Engineer: The site on invasion protein IalB from Novosphingobium is largely a sheet surface, where aromatic and aliphatic side chains lie among charged and polar ones. A binder has to cover the greasy parts without stranding polar groups away from water.

The target sequence is MRKLLLLAILALSGTAMARDSLGVFGKWGAFRDPGVPRCYAIAMAEKMPAREQAFQPYFTVGYWPSRGIRGAVHVRLARRLAAGSKVIVSFPEANFALQTGQADAWPVDQTANAGIVAQMRSARSMVVIAKGADGRSFRDRYMLEGAASAMDAAALGCGR

The starting design, an 85-residue minibinder, is DEVELTLPLDENKPTFTFDVKGKSGKEYVIVIFMVLKRDKNGRRYAFLVYDIFEKSNLDKVKFFGALQVYFEDSQKELKITIKLQ

Structure prediction before any mutation:
């Protein structure tokens, strides 16, 4: 029954169960999924009541060595976005507009992506500012202590 | 749509799989990887990453997520809430 399905999933250790921790640095973790392959640094947004969120928001910086993708930013937002709305990632000294899907966002180009990663290495925090489908603005806040270390661990983990 | 899960706090068994059912009756499989740590103040926490699959399509991750949860040293299990959307 369900336990047989669970055993079958566990038996696929070369894919789903082979995930490695590359380290946890404050609010940021770094992980390797060798079956993809990819590595990534990840944090969830600072705690919000779960009932106020349609999704669990997170911020990732990913590495896919087989595709030559290094340091790609992806954001999962807490709510579905208003159609055509802007999403901004804001740092004390810089802001970047993001392109969007229904509840996801990513940099508009490589230059923006590199700028975001550079700010993540120097700033103390960042805020993702968005407008929900209900027309109300919301903010997902991330502390950046440990982010540089997590990104370094992810880059090295997939440098092989 | 949310489910509450209970995870044993055992450093030697970091992976968990759950069959769950959402409010619509749709079934999911959640695979969780857990890392146990102490912060610089000595407080214990769990850093979790998880994949959610639709039971009808185990070849494709439907959703991916992470959680960081503090717990007391005396705790032997962790209760968490995961969104299915």
């Amino acid at each position: 029954m369900r336990k047989l399905l669970l055993l079958a999933i566990l038996a696929l250790s070369g894919t789903a169960m082979a995930r490695d921790s590359l380290g946890v640095f404050g609010k940021w973790g770094a992980f390797r999924d060798p079956g993809v392959p990819r590595c990534y640094a990840i944090a969830m947004a600072e705690k919000m009541p779960a009932r106020e969120q349609a999704f669990q928001p997170y911020f990732t910086v990913g590495y896919w060595p087989s595709r030559g993708i290094r340091g790609a930013v992806h954001v999962r937002l807490a709510r579905r976005l208003a159609a055509g709305s802007k999403v901004i990632v804001s740092f004390p000294e810089a802001n970047f507009a993001l392109q969007t899907g229904q509840a996801d966002a990513w940099p508009v180009d490589q230059t923006a992506n590199a700028g975001i990663v550079a700010q993540m290495r120097s700033a103390r925090s960042m805020v993702v500012i968005a407008k929900g489908a209900d027309g109300r603005s919301f903010r997902d806040r991330y502390m950046l202590e440990g982010a540089a270390s997590a990104m370094d661990a992810a880059a090295l983990g997939c440098g092989r | 749509d949310e489910v509450e899960l209970t995870l044993p706090l055992d450093e030697n068994k970091p992976t968990f799989t759950f069959d769950v059912k959402g409010k619509s009756g749709k079934e999911y499989v959640i695979v969780i990887f857990m890392v146990l740590k102490r912060d610089k103040n000595g407080r214990r926490y769990a850093f979790l990453v998880y994949d959610i699959f639709e039971k009808s399509n185990l070849d494709k991750v439907k959703f991916f997520g992470a959680l960081q949860v503090y717990f007391e040293d005396s705790q032997k299990e962790l209760k968490i809430t995961i969104k299915l959307q």

How do they meet?

Analyst: Every structure and binding outcome here is a computed prediction, not a measurement. At the start, the binder's F47 lies against the target's V24, W28, G29, F31, I42 and M44, and its F64 against the target's Y40, I42 and Y58. Binder D51 forms a salt bridge with target R19.

Engineer: What happens with V35I in the binder's third strand and F64M in its fifth?

Analyst: The modelled interaction gets weaker, so the start remains the running best. There, V35 rests on target V24, and F64 supplements its ring packing with a backbone hydrogen bond to target Y58. The variant enlarges the valine and swaps the ring for a flexible chain. It has no reliable placement, and the effects cannot be separated.

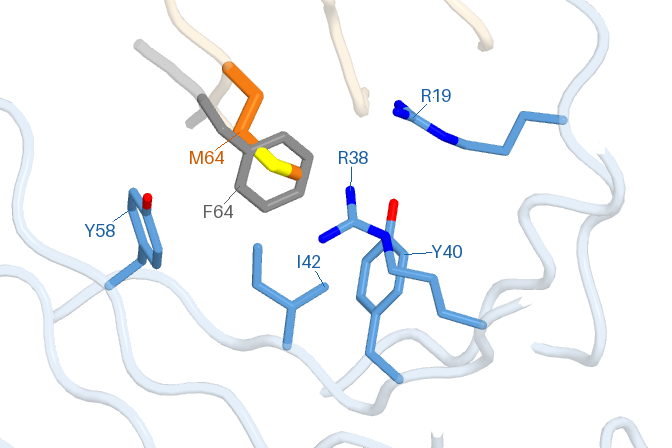
Close-up of F64M, with the old side chain in gray, the new one in orange, and target residues including Y40, I42 and Y58 in blue. Here and below, any dashes link polar atoms that lie close in one sampled model; the discussion ignores those that don't recur across predictions.

Engineer: And V29A in the third strand with A66Y in the fifth?

Analyst: This pair also weakens the modelled interaction. Beforehand, V29 touches target I9 and A66 touches target I42. Alanine may give up useful packing, or tyrosine may crowd the sheet, but the variant's position is too uncertain to tell.

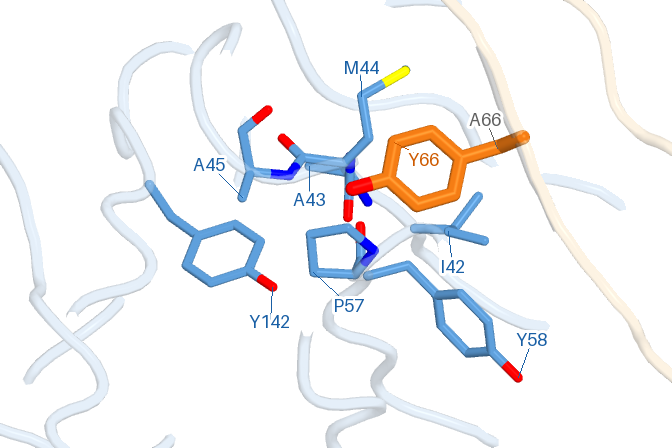
A66Y, with the variant laid onto the earlier design's pose, shown with target I42, M44 and Y58.

Engineer: What does Q68A do, further along the fifth strand?

Analyst: Predicted binding gets weaker. Q68 lies against target K27 and M44, and with alanine no dependable arrangement emerges. A methyl group has neither glutamine's reach nor its polar amide, so either loss could matter.

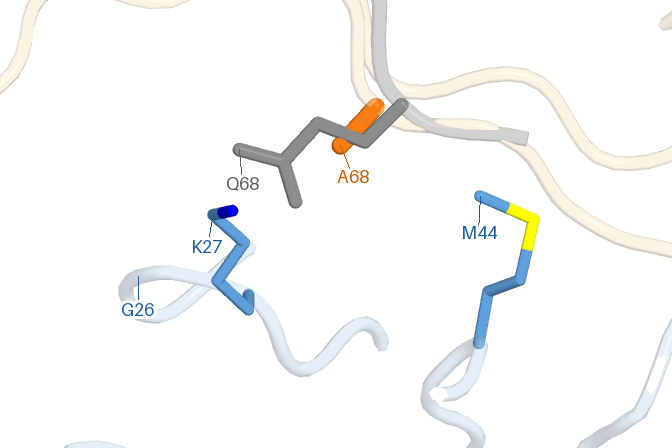
Q68A beside target G26, K27 and M44.

Engineer: How about F64W?

Analyst: The result is a weaker modelled interaction, and the start is still the running best. Tryptophan keeps an aromatic ring where phenylalanine meets target Y40, I42 and Y58, yet the binder no longer docks convincingly. That suggests this patch cares about shape as well as aromatic character.

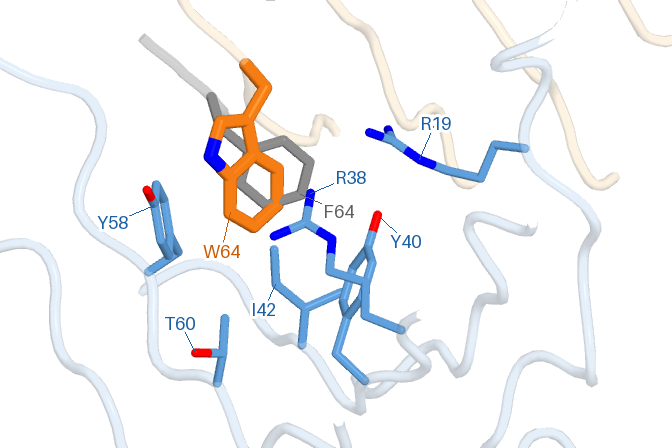
F64W with target Y40, I42, Y58 and T60.

Engineer: What comes of K83L, in the sixth strand?

Analyst: The modelled interaction gets much stronger, and this variant becomes the running best. Lysine runs along the target loop of Q53, A54, F55 and Q56, hydrogen bonding to the backbone of Q53. Leucine gives up that bond and settles against F55. A nonpolar side chain plausibly suits that ring, with no charge to draw out of water. The binder also shifts, so the gain may not be wholly local.

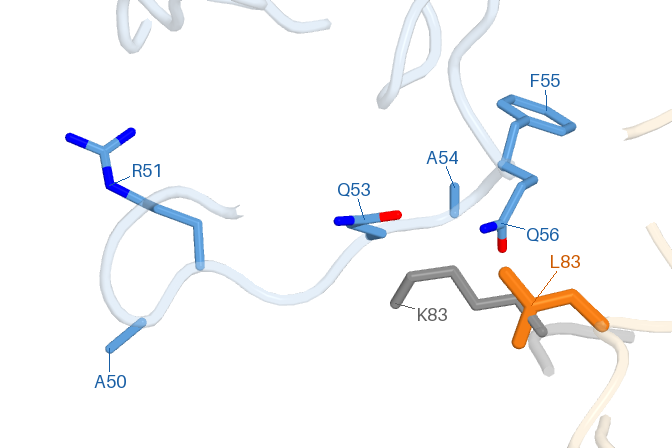
K83L alongside target Q53, A54, F55 and Q56.

Engineer: With L83 carried forward, what does F64M do alone?

Analyst: It makes the modelled interaction much weaker. Methionine still reaches target Y40 and Y58 but misses I42. As the binder moves, its F47 also leaves target I42 and its Y45 loses a hydrogen bond to the backbone of target G26, although its F63 gains contact with target R76. The rigid phenyl ring probably helps seat the surrounding sheet.

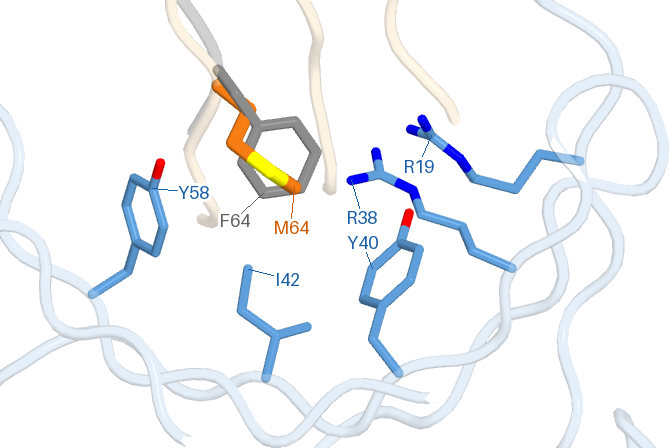
F64M with target Y40, I42 and Y58.

Engineer: And F18Y, in the second strand?

Analyst: Predicted binding is essentially unchanged, and the mutation is not carried forward. Neither ring makes lasting contact with the target, so the added hydroxyl appears to be tolerated without contributing.

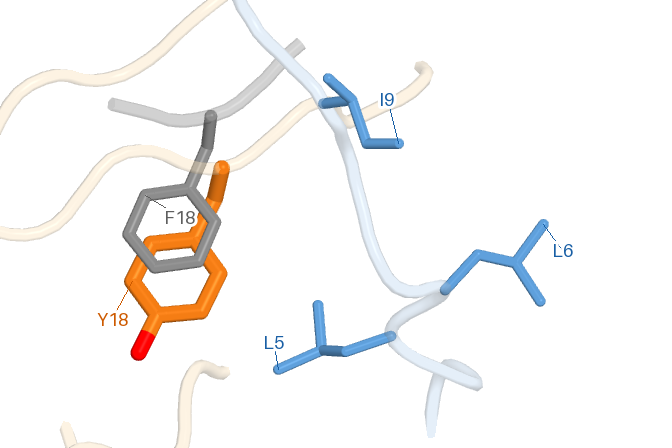
F18Y shown with target L5, L6 and I9.

Engineer: What about D19W in the second strand together with F47Y in the fourth?

Analyst: Together they leave the modelled interaction far weaker, with no trustworthy placement. In the running best, binder D19 has no regular target partner, while F47 covers target V24, W28, G29, F31 and I42. Burying a hydroxyl in that nonpolar patch could be costly, but replacing aspartate with bulky tryptophan may also be responsible.

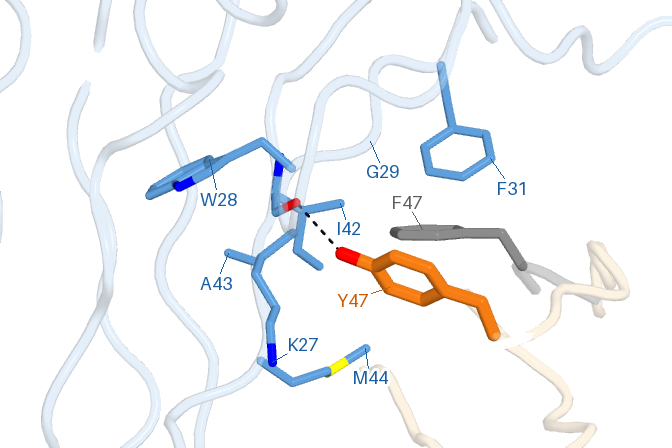
F47Y with target W28, G29, F31 and I42.

Engineer: How does F18L fare?

Analyst: The modelled interaction weakens sharply. The binder changes position, yet neither phenylalanine nor leucine steadily touches the target, so direct contacts do not explain it. Since tyrosine is tolerated here, an aromatic ring may support the binder's own fold.

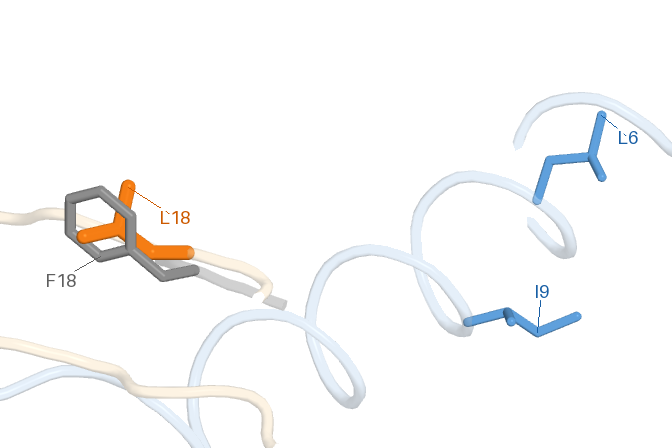
F18L shown with target L6 and I9.

Engineer: Take K13Q in a binder loop, with T15Y in the second strand.

Analyst: That variant has a much weaker modelled interaction and cannot be placed with confidence. Neither original residue keeps in touch with the target, so the contacts offer no explanation, and neither mutation can be singled out.

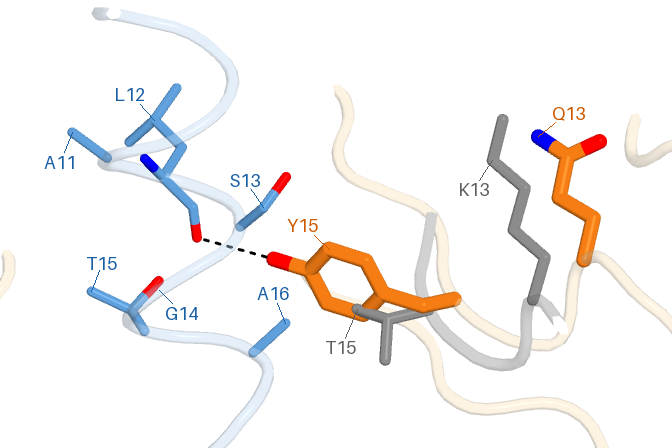
Binder mutations T15Y and K13Q with the target stretch from A11 to A16.

Engineer: What is the effect of V35Y?

Analyst: Predicted binding becomes far weaker. In the running best, V35 fits against target V24 and F31, whereas the tyrosine variant finds no well-defined seat. The likely difficulty is a long ring with a polar tip in a space suited to a small hydrophobic group.

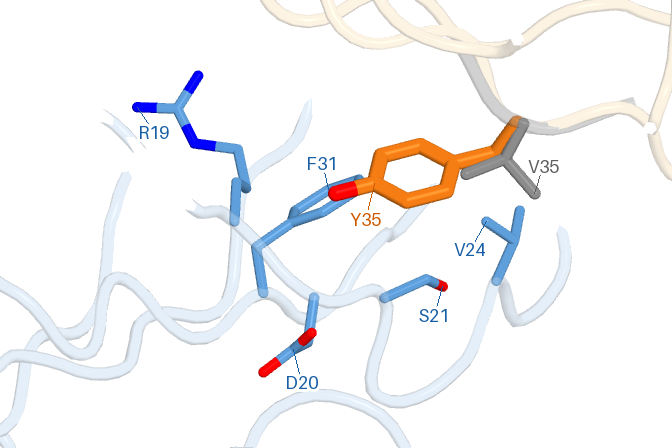
V35Y, with the variant overlaid on the earlier design's pose, near target S21, V24 and F31.

Engineer: And F63W, in the fifth strand?

Analyst: The modelled interaction gets weaker. Both rings merely graze target R76, and binder L67 loses its contact with target M44. Tryptophan can stack well against arginine, but here the extra surface seems to buy nothing.

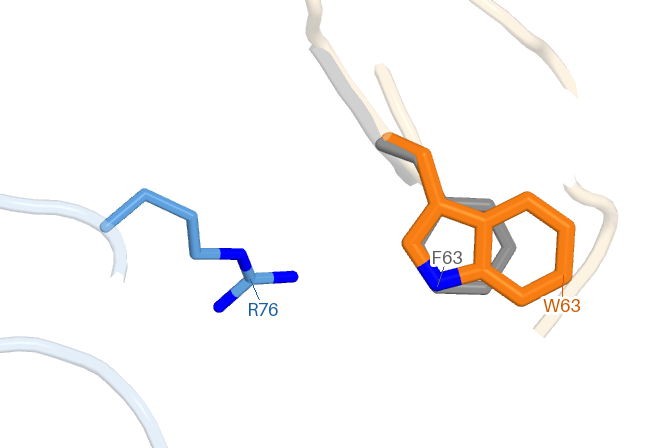
F63W beside target R76.

Engineer: What does A66V do?

Analyst: It strengthens the modelled interaction and joins K83L in the running best. Alanine by now touches target I42 and M44; valine keeps those and reaches Y58. The binder shifts, and its L67 comes off target M44. Valine favors strands and probably fills spare hydrophobic space. The same L67 contact disappears with F63W, so its loss alone does not decide the outcome.

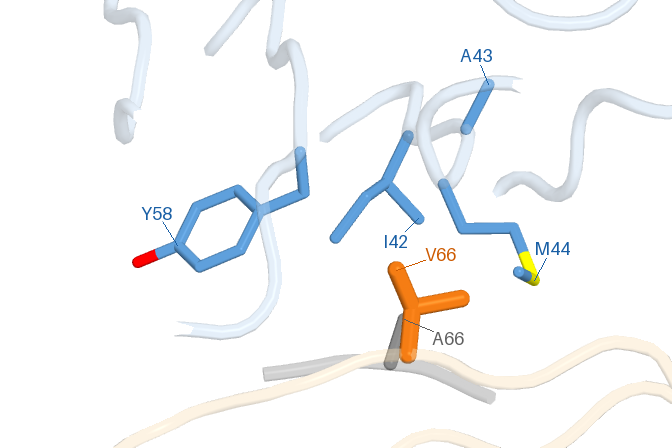
A66V with target I42, A43, M44 and Y58.

Engineer: From there, how about V66W?

Analyst: The modelled interaction is much weaker, so valine stays. Its packing against target I42, M44 and Y58 gives way to a complex with no clear arrangement. Tryptophan probably overfills the space between the sheets. The earlier variant containing A66Y agrees with that reading, though it carries another mutation too.

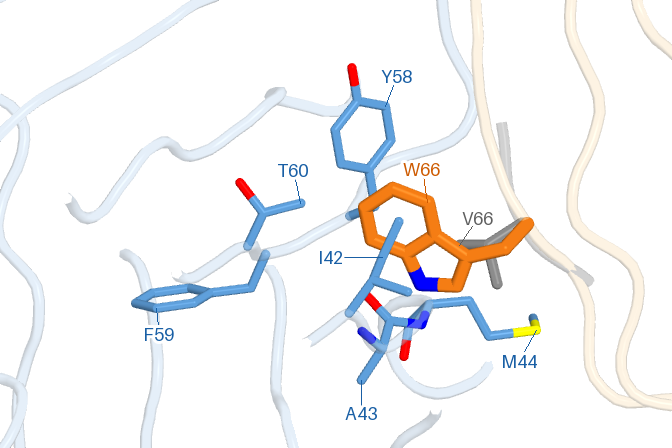
V66W, with the variant superimposed on the earlier design's pose, near target I42, M44 and Y58.

Engineer: What happens with Y45F in the fourth strand plus F63E?

Analyst: The modelled interaction gets stronger, and both mutations enter the running best. F45 keeps tyrosine's contact with target V24 but lacks the hydrogen bond to the backbone of target G26. F63 has no persistent partner at this stage, whereas E63 forms a salt bridge with target R76. Binder L83 also picks up target Q53. Charge pairing is an appealing explanation, but neither mutation appears alone, so the credit belongs to the pair.

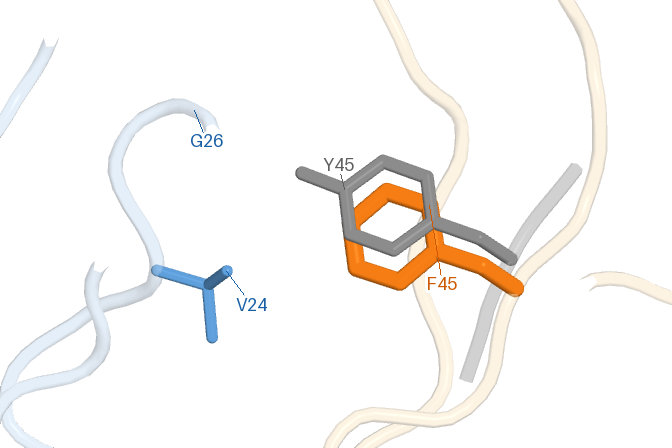
Y45F with target V24 and G26.

Engineer: And V35L on that background?

Analyst: Predicted binding gets much weaker. Leucine retains valine's contact with target V24 and adds S21. Elsewhere, however, binder F33 loses target D20, and binder Q68 loses its hydrogen bond to the backbone of target G26. The longer side chain may wedge nearby parts of the interface apart.

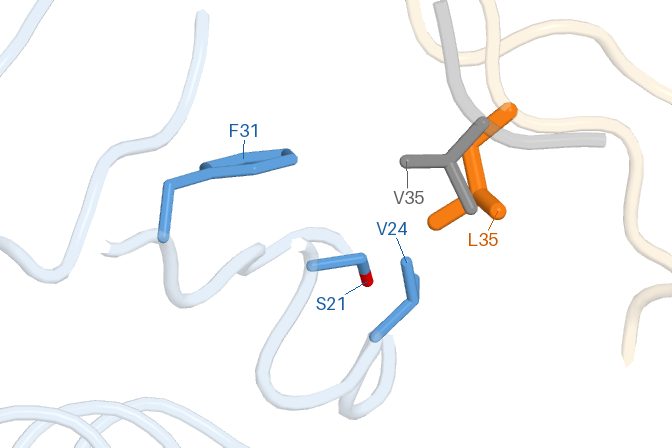
V35L with target S21, V24 and F31.

Engineer: What about V49Q, in the fourth strand?

Analyst: It greatly weakens the modelled interaction, and the running best stands. V49 lies against target R19 and F31, while the glutamine variant's position is unresolved. Valine presumably suits the phenyl ring and arginine's hydrocarbon stem, where a longer, polar side chain could lose water without finding a partner.

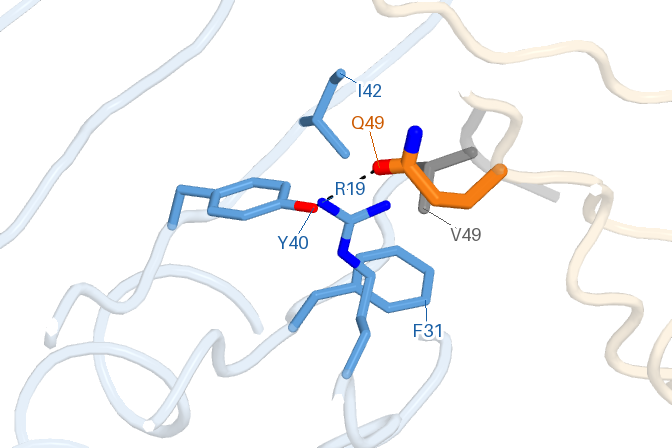
V49Q with target R19, F31, Y40 and I42.

Engineer: Which design comes out best overall?

Analyst: The one carrying Y45F, F63E, A66V and K83L. Its modelled interaction is much stronger than the start's, and its interface is predicted with confidence.

Its sequence is DEVELTLPLDENKPTFTFDVKGKSGKEYVIVIFMVLKRDKNGRRFAFLVYDIFEKSNLDKVKEFGVLQVYFEDSQKELKITILLQ

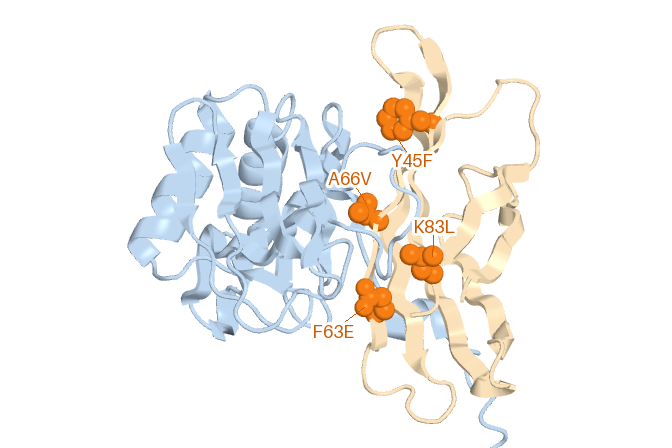
The whole final complex, with the target in pale blue, the binder in pale orange, and side chains that differ from the start as orange spheres.

Engineer: So what does this target want from a binder?

Analyst: The predictions favor a closely fitted hydrophobic face. Phenylalanine at binder position 47 covers the target patch around W28 and F31, and another at 64 meets target Y40, I42 and Y58. Valines suit binder positions 35, against target V24; 49, against target R19 and F31; and 66, against target I42, M44 and Y58. Leucine at binder 83 suits target F55.

Around that face, the predictions favor keeping binder Q68 near target G26 and K27, and an aromatic ring at binder 18. Binder F45 and E63 are favored as a pair, with E63 meeting target R76. Salt bridges from binder D51 to target R19 and binder K40 to target E145 are also present, though no variant tests them.

The predictions argue against extra bulk at binder 35, tryptophan at 63, 64 or 66, methionine at 64, glutamine at 49, alanine at 68 and leucine at 18. Tyrosine at 47 is suspect too, though it appears only alongside another mutation. On this sheet, they favor side chains that match the available space over ones that simply offer more surface.